# Side-chain replacements in an antibody Fv against an ASCH domain-containing protein

The target was an ASCH domain-containing protein: MAYQETVVIRVNEVNPSWKQKDWLERGHQWWKASAARIIDCAELFVLDAKDRVMAVARVAGVEKDLDEGRGRISIIYREFTTEHELIGKTIRRPGSRNPVVYLRDIEVID

The starting Fv, numbered sequentially along each chain, was: VH: QVQLVQSGAEVKKPGASVKVSCKAFGYTSTFYFIHWVRQAPGQGLEWVGWINMSGGSRRYAQKFQGRVTMTRDTSISTAYMELSRLRSDDTAVYYCARHDQLEDWAFDSWGQGTMVTVSS VL: DIQMTQSPSSVSASVGDRVTIACQASQYIENYLNWYQQRPGKAPQLLIYKASTLQSGVPSRFSGSGSGTDFTLTINSLQPEDFATYYCQQDYNLIFTFGGGTKLEIK

A model of the two together, with the target as the first chain:
């Protein structure tokens, strides 16, 4: 039995001119988060400040910041998809001070 | 066109360190990786490591862990590789190469190479 | 690390010949395999990525095939400018590795 989570990162921004790669560039690093938990995730979702899904990518790895941020991590992604069904949709995000959360099931809200 | 230009040849003694630079020219964002690949005389290509230009994360081949440090200065679009405690078998041409943060990670641009000679 | 084994290490061929170069990965790498050409004294150049996709500007006489662990580069109708060393390289994970190279010589 495999239990797989999605790492979901909320960026405190609303920007209609940003494309998916801009959201990934902003949202994949530098977070206080568990590298061990992220490496077990298959996908990364980047949300805007209104919890809309702005980008979806495949998690390929995790690196720690060796220069500036003690304990901060970067998510290495590869293959992102502009065709993901959830792009543009608002999802339910648990209340958390950490912009990084982990979801087993993604719930769309109207 | 994107062009990678490396610093000039270096001659070093065993035990010294060397720092090679790789400057990117062209109309690119910082959303790319710089890899370092070396080639000893008459030998094949050997991957040394990468640095992500957008945030400075990096990974090194196990063989070089503890002896190599990769850094970057995004204000001048330049990546650096420093190799310490040099040995004669570190004599090689050191290439930088690049790929964008895209689905394919192939190295689509290469620098001209920097010869590093380590002799006693 | 994923080991990449190329064969043969060298090959002699004539202009107009067809040449096939093999590359084998020590584990499953899907189609995350690239081919590079290196002429003497020059930096390598990308020929093929994702096992079979030609880089822009590469002549159609070059082709790549394979998936999983076994890959081939084929050069149809060799030209004088094709005499070089060819390397395969996997980008399946974050620890990139190259094959040992295949030197192609004209006789």
């Amino acid at each position: 039995m495999a239990y797989q989570e999605t790492v979901v990162i909320r960026v405190n921004e609303v920007n209609p001119s940003w494309k998916q790669k801009d959201w990934l560039e902003r949202g994949h690093q530098w977070w206080k988060a568990s590298a061990a938990r992220i490496i077990d995730c298959a996908e990364l979702f980047v949300l805007d400040a209104k919890d809309r899904v702005m980008a979806v990518a495949r998690v390929a790895g995790v690196e720690k910041d060796l220069d500036e941020g003690r304990g901060r991590i970067s998510i290495i992604y590869r293959e992102f998809t502009t065709e993901h069904e959830l792009i543009g949709k608002t999802i339910r995000r648990p209340g958390s001070r950490n912009p990084v959360v982990y979801l087993r099931d993604i719930e769309v809200i109207d | 066109q994107v062009q990678l230009v490396q610093s000039g040849a270096e001659v070093k003694k065993p035990g010294a360190s060397v720092k090679v630079s790789c400057k990117a020219f062209g109309y690119t964002s910082t959303f790319y990786f710089i890899h370092w690949v070396r080639q000893a005389p008459g030998q094949g290509l050997e991957w040394v490591g990468w640095i992500n230009m957008s945030g400075g994360s990096r990974r090194y081949a196990q063989k070089f862990q503890g002896r190599v440090t990769m850094t970057r200065d995004t204000s001048i679009s330049t990546a650096y590789m420093e190799l310490s405690r040099l040995r004669s078998d570190d004599t090689a041409v050191y290439y930088c190469a690049r790929h964008d943060q895209l689905e394919d990670w192939a190295f689509d641009s290469w620098g001209q190479g920097t010869m590093v000679t380590v002799s006693s | 690390d994923i080991q990449m084994t190329q064969s043969p290490s060298s090959v002699s061929a004539s202009v107009g010949d067809r040449v096939t170069i093999a590359c084998q990965a020590s584990q499953y790498i899907e189609n995350y395999l690239n081919w590079y050409q290196q002429r003497p004294g020059k930096a390598p150049q990308l020929l093929i990525y994702k096992a079979s996709t030609l880089q822009s500007g590469v002549p159609s006489r070059f082709s790549g095939s394979g998936s999983g662990t076994d890959f081939t580069l084929t050069i149809n109708s060799l030209q004088p400018e094709d005499f070089a060393t060819y390397y395969c390289q996997q980008d399946y994970n974050l620890i990139f590795t190259f094959g040992g190279g295949t030197k192609l010589e004209i006789k």

All structures and binding effects here were predicted rather than measured, and experiments might show otherwise.

Candidate 1. Heavy-chain Q101M replaced a CDR-H3 glutamine that lay against target Y77 and hydrogen-bonded to its backbone. The variant was predicted to be affinity-preserving, and the starting design remained the parent. Methionine kept the packing but gave up the hydrogen bond, which suggested that the bond offered little net advantage over a nonpolar contact.

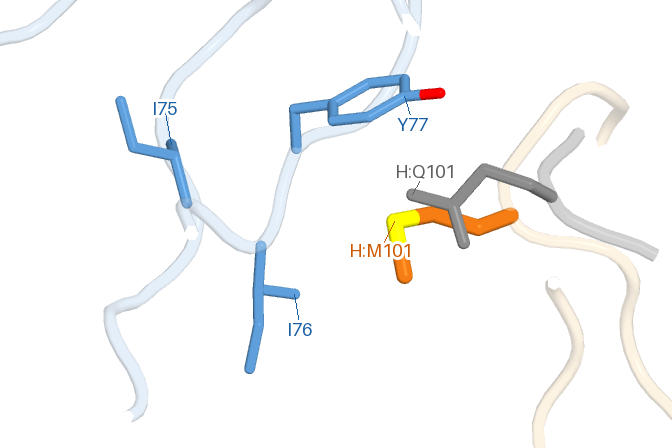
Heavy-chain Q101M beside target I75, I76 and Y77, with the old side chain gray, the new one orange and the target residues blue. Only one of the repeated predictions is pictured each time, with dashes for its possible hydrogen bonds; the discussion ignores those that don't recur across predictions.

Candidate 2. Heavy-chain N52Y enlarged a CDR-H2 residue that only grazed target H28. With this replacement, affinity was expected to increase, and the candidate became the parent. The tyrosine hydrogen-bonded to H28, probably because its longer side chain spanned a gap that asparagine could not.

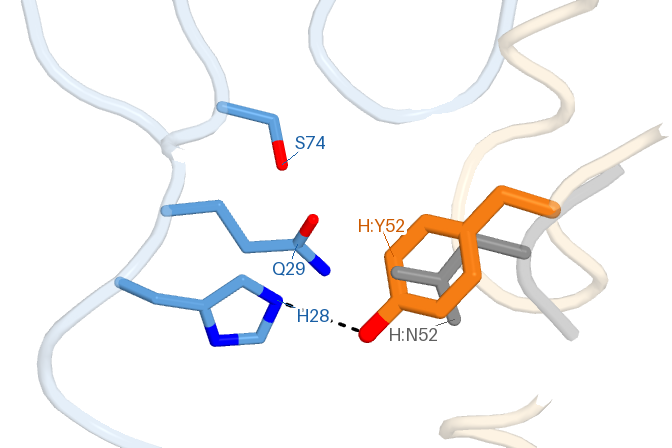
Heavy-chain N52Y beside target H28, Q29 and S74.

Candidate 3. Heavy-chain Q101M was combined with light-chain Y92L in CDR-L3. The glutamine still packed and hydrogen-bonded at target Y77, while the tyrosine scarcely reached target R78. Set against the parent, the variant showed superior predicted binding, and both replacements were kept. M101 lay against target H28, I76 and Y77, and the L92 backbone hydrogen-bonded to R78. Heavy-chain Y52 also settled against H28, and heavy-chain G55 gained a backbone hydrogen bond with target E68. Methionine had made little difference earlier, but the parent had since changed, so neither replacement could be credited alone.

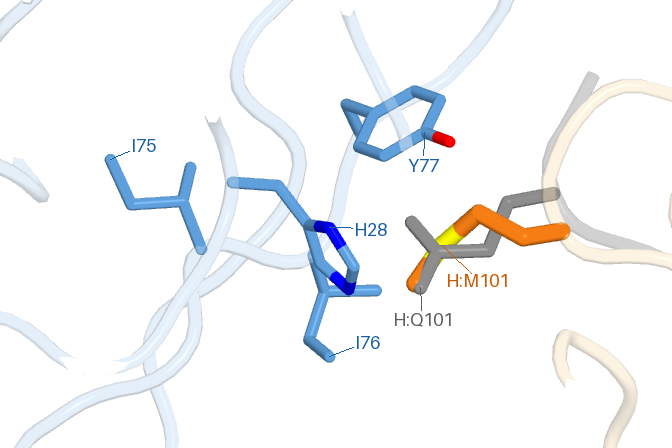
Heavy-chain Q101M beside target H28, I75, I76 and Y77.

Candidate 4. Heavy-chain S57I replaced a CDR-H2 serine that rested on target E63. With isoleucine, the Fv was predicted to bind more avidly, and this became the parent. I57 stretched across target E63, D65, S74 and I76, although heavy-chain F33 lost contact with I76 and heavy-chain W50 with E63. The larger, branched side chain probably buried more of the target's strand surface, where even acidic residues offer methylene groups for packing.

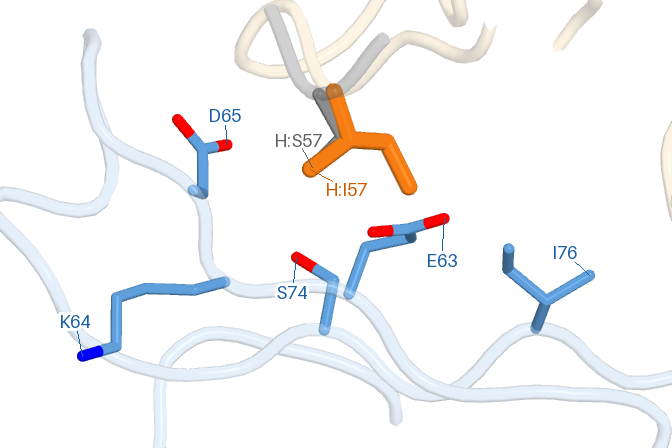
Heavy-chain S57I beside target E63, D65, S74 and I76.

Candidate 5. Heavy-chain R58K and M101S changed a CDR-H2 arginine salt-bridged to target D67 and the methionine lying on target H28, I76 and Y77. The pair was predicted to be affinity-preserving and was not adopted. K58 made no lasting contact, S101 touched only Y77, and heavy-chain Y52 lost its packing against H28. A new salt bridge from heavy-chain framework residue R72 to D67 may have offset these losses.

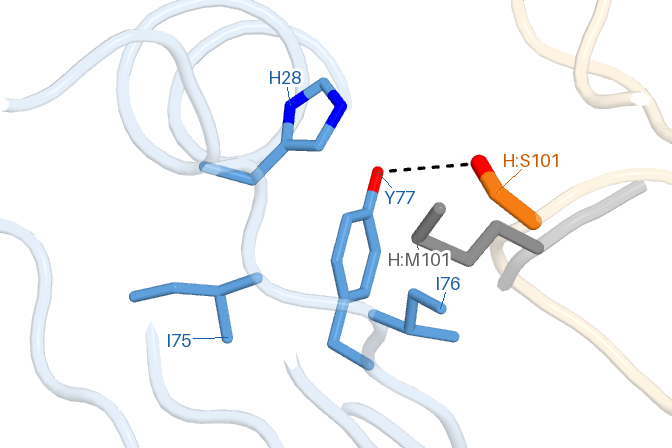
Heavy-chain M101S beside target H28, I75, I76 and Y77.

Candidate 6. Heavy-chain G55H and M101D altered the CDR-H2 glycine whose backbone bonded to target E68 and, again, the methionine on target H28, I76 and Y77. With both in place, affinity was expected to decrease sharply, and the parent was retained. No reliable binding pose emerged, so contacts could not explain the result. Histidine may have crowded a close backbone approach, or aspartate may have been costly to bury against largely nonpolar neighbors.

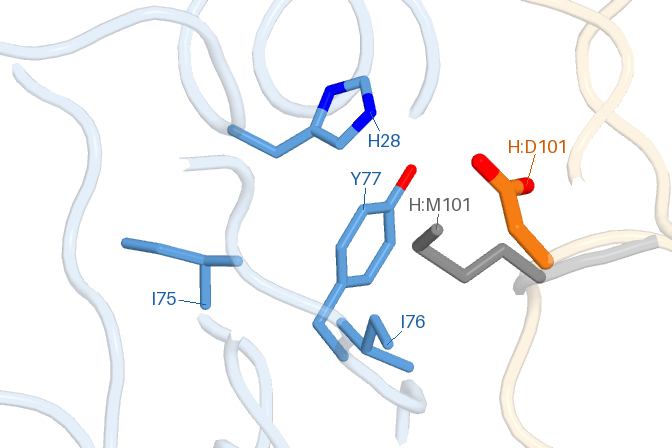
Heavy-chain M101D, overlaid on the parent's pose, beside target H28, I75, I76 and Y77.

Candidate 7. Heavy-chain W105F and D108H both lay in CDR-H3, where the tryptophan covered target A60, I76 and R78 and the aspartate had no stable target contact. Compared with the parent, the variant was superior in computed binding, and both replacements were carried forward. F105 kept those neighbors and added target Y77, while H108 remained unengaged. Elsewhere in the heavy chain, F33 regained target I76, R72 paired with target D67, and E103 formed a backbone hydrogen bond with target E79, though L102 left target L24 and Y77. The smaller ring may have let the loop seat better, but removing a negative charge from an Fv facing acidic residues could also have helped.

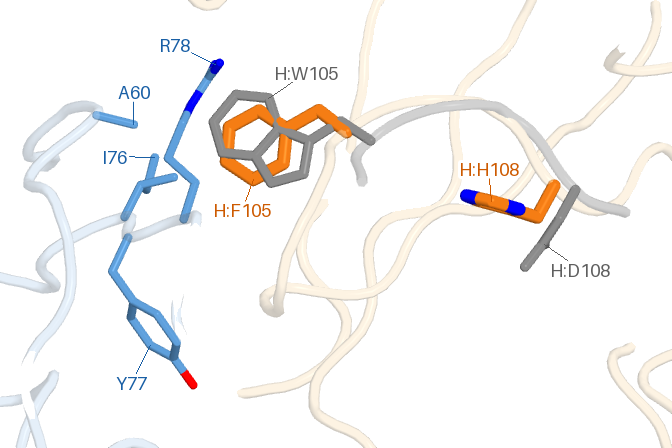
Heavy-chain W105F and D108H, shown with target A60, I76, Y77 and R78.

Candidate 8. Heavy-chain I57V shortened the residue spanning target E63, D65, S74 and I76, while light-chain L94F enlarged a CDR-L3 residue that also touched I76. With these replacements, the Fv was predicted to bind far less avidly, and neither was kept. V57 reached only E63 and D65, whereas F94 still met I76. Heavy-chain L102 returned to target L24 and Y77, and both it and heavy-chain E103 lost their backbone bonds to target E79. The fit around I76 was probably disturbed, though either replacement could have been responsible.

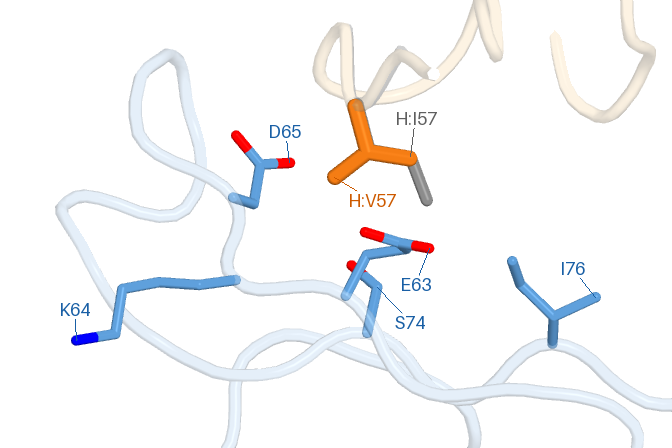
Heavy-chain I57V beside target E63, D65, S74 and I76.

Candidate 9. Heavy-chain R58S removed the CDR-H2 arginine paired with target D67. The variant was predicted to be strongly affinity-lowering and was set aside. Serine found no stable partner. Heavy-chain Y52 also lost its packing on target H28, and heavy-chain G55 and L102 lost their backbone pairing with target E68 and E79, respectively. Lysine had been tolerated in candidate 5 without the salt bridge, so positive charge near this acidic loop may have mattered more than the bridge itself, although that candidate differed elsewhere too.

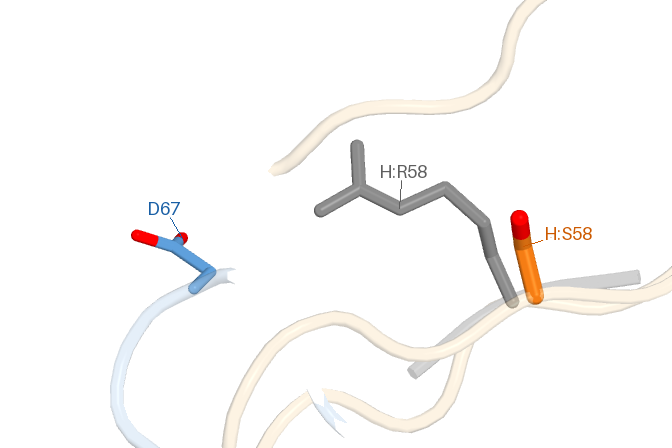
Heavy-chain R58S beside target D67.

Candidate 10. Heavy-chain I57S restored the original serine in place of the isoleucine covering target E63, D65, S74 and I76. On this reversion, affinity was expected to decrease, and the parent stood. Serine touched and hydrogen-bonded to E63 but reached none of the others. Nearby, heavy-chain W50 left I76, Y52 shifted its packing from target H28 to I76, and G55 switched its backbone pairing from target E68 to L66. A polar bond apparently could not repay the lost packing, in agreement with candidate 4.

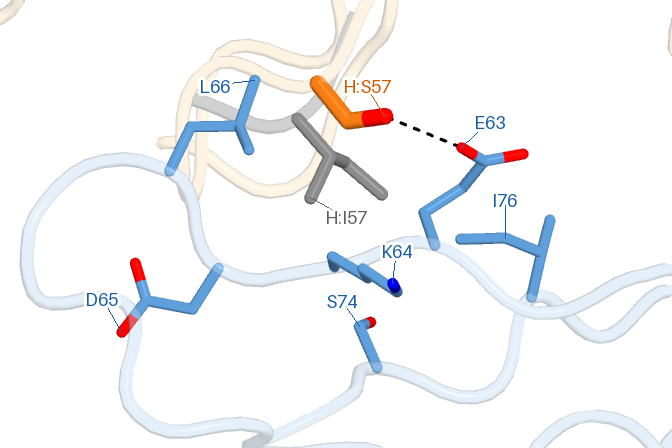
Heavy-chain I57S beside target E63, D65, L66, S74 and I76.

Candidate 11. Heavy-chain L102Y in CDR-H3 was paired with light-chain Y32D in CDR-L1. The leucine's backbone bonded to target E79, while the tyrosine lay against target R58, R78 and E79 and hydrogen-bonded to R58 and E79. Set against the parent, the variant had inferior predicted binding and was dropped. Y102 met target K21 and F80 but lacked the backbone bond. D32 formed a salt bridge with R78 yet sat close to the negatively charged E79. Repulsion and lost hydrogen bonds plausibly outweighed the new contacts, though the two replacements were not tested separately.

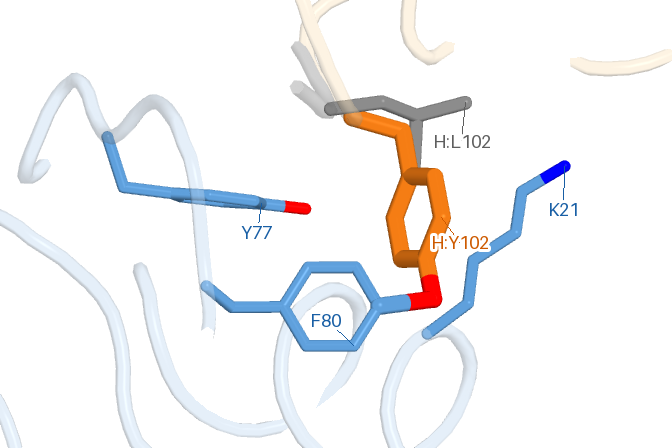
Heavy-chain L102Y beside target K21, Y77 and F80.

Candidate 12. Heavy-chain I57E introduced a carboxylate where isoleucine lay across target E63, D65, S74 and I76. With glutamate, the Fv was predicted to bind far less avidly, and isoleucine was retained. The complex could not be modelled with confidence, leaving the new contacts unknown. Repulsion from E63 and D65, together with the loss of nonpolar packing, was a likely cause.

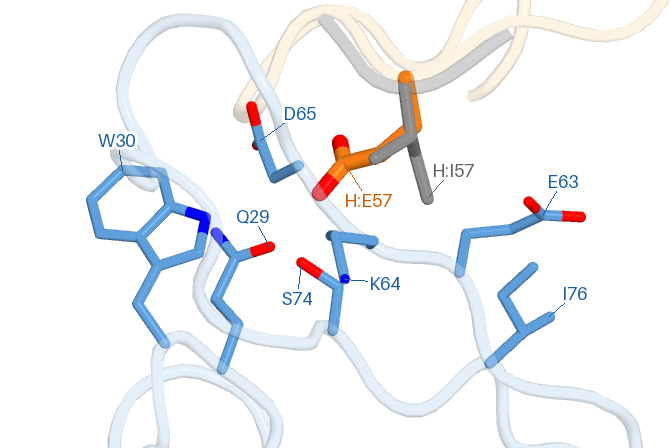
Heavy-chain I57E, overlaid on the parent's pose, beside target E63, D65, S74 and I76.

Candidate 13. Heavy-chain Y52G removed the side chain that rested on target H28 and hydrogen-bonded to it. The variant was predicted to be strongly affinity-lowering and was not kept. Glycine made no lasting contact, heavy-chain G55 lost its bonds to target E68, and heavy-chain I57 exchanged target I76 for W30. The tyrosine therefore seemed both to engage H28 and to brace CDR-H2, a loop that glycine may also have made more flexible.

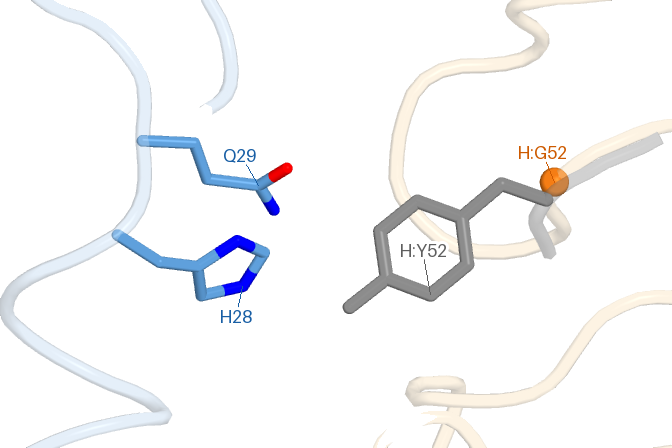
Heavy-chain Y52G beside target H28 and Q29.

Candidate 14. Heavy-chain F33L in CDR-H1 and light-chain L94I in CDR-L3 changed residues that both leaned on target I76. With this pair, affinity was expected to fall steeply, and the parent was unchanged. L33 no longer held the target, while I94 kept I76 and added target G61. Backbone pairing was lost between heavy-chain G55 and target E68, and between heavy-chain L102 and E103 and target E79. Both replacements preserved hydrophobicity, so shape probably mattered here, although their separate effects were unknown.

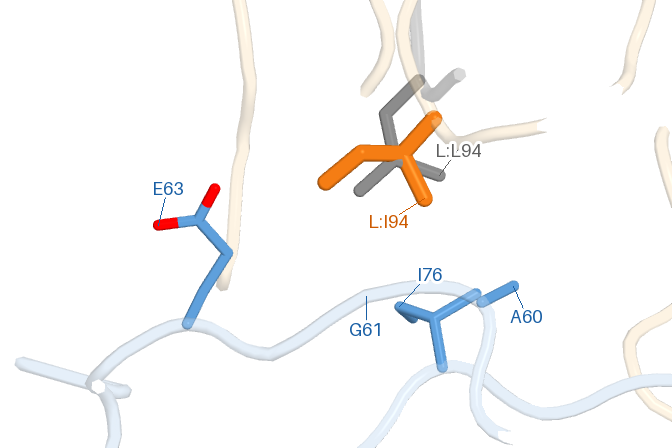
Light-chain L94I beside target A60, G61, E63 and I76.

Candidate 15. Heavy-chain F31R replaced a CDR-H1 ring that lay against the target's helical residues E25 and H28. Compared with the parent, the variant was far inferior in predicted binding and was discarded. Arginine packed against E25 and formed a salt bridge with it, but lost H28. Heavy-chain E103 also lost its backbone bond to target E79, and heavy-chain F105 its contact with target Y77. A flexible ion pair was apparently a poor substitute for a rigid aromatic face.

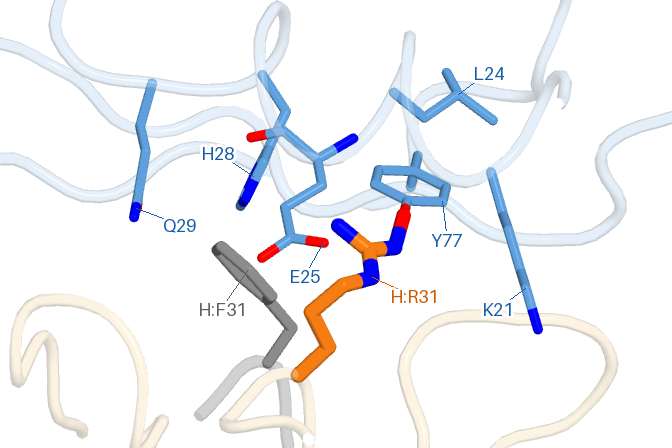
Heavy-chain F31R beside target K21, L24, E25, H28, Q29 and Y77.

The best design overall was candidate 7, carrying heavy-chain N52Y, S57I, Q101M, W105F and D108H and light-chain Y92L. It was predicted to bind far better than the starting Fv, with a confidently modelled interface. Its sequence was: VH: QVQLVQSGAEVKKPGASVKVSCKAFGYTSTFYFIHWVRQAPGQGLEWVGWIYMSGGIRRYAQKFQGRVTMTRDTSISTAYMELSRLRSDDTAVYYCARHDMLEDFAFHSWGQGTMVTVSS VL: DIQMTQSPSSVSASVGDRVTIACQASQYIENYLNWYQQRPGKAPQLLIYKASTLQSGVPSRFSGSGSGTDFTLTINSLQPEDFATYYCQQDLNLIFTFGGGTKLEIK

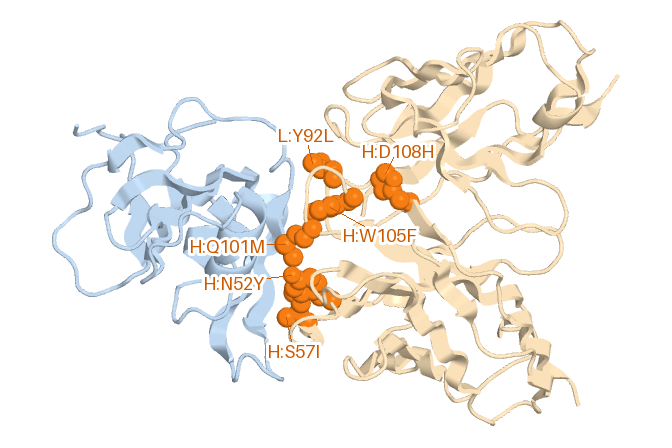
The whole final complex, with the target pale blue, the Fv pale orange and the side chains that differ from the start as orange spheres.

The predictions favored a closely fitted nonpolar cluster around target I76, formed by heavy-chain F33, W50, I57, M101 and F105 and light-chain L94. Single replacements gave the clearest support to isoleucine at heavy-chain position 57, and to aromatic heavy-chain F31 and Y52 against the target helix at H28. Heavy-chain position 101 appeared more permissive, accepting several uncharged side chains.

Around this core, the predictions favored complementary charge, especially a basic residue at heavy-chain position 58. Heavy-chain R58, R59 and R72 faced the acidic patch of target E63, D67 and E68, while light-chain E30 and D91 paired with target R58 and R78. Light-chain Y32 hydrogen-bonded to target R58 and E79, and backbone bonds tied heavy-chain G55 to target E68 and heavy-chain L102 and E103 to target E79.

The predictions disfavored serine or glutamate at heavy-chain position 57, serine at 58, glycine at 52, and trading aromatic packing for a salt bridge. Paired replacements also counselled caution in reshaping heavy-chain F33 or light-chain L94, enlarging heavy-chain G55, or placing an acid at heavy-chain position 101.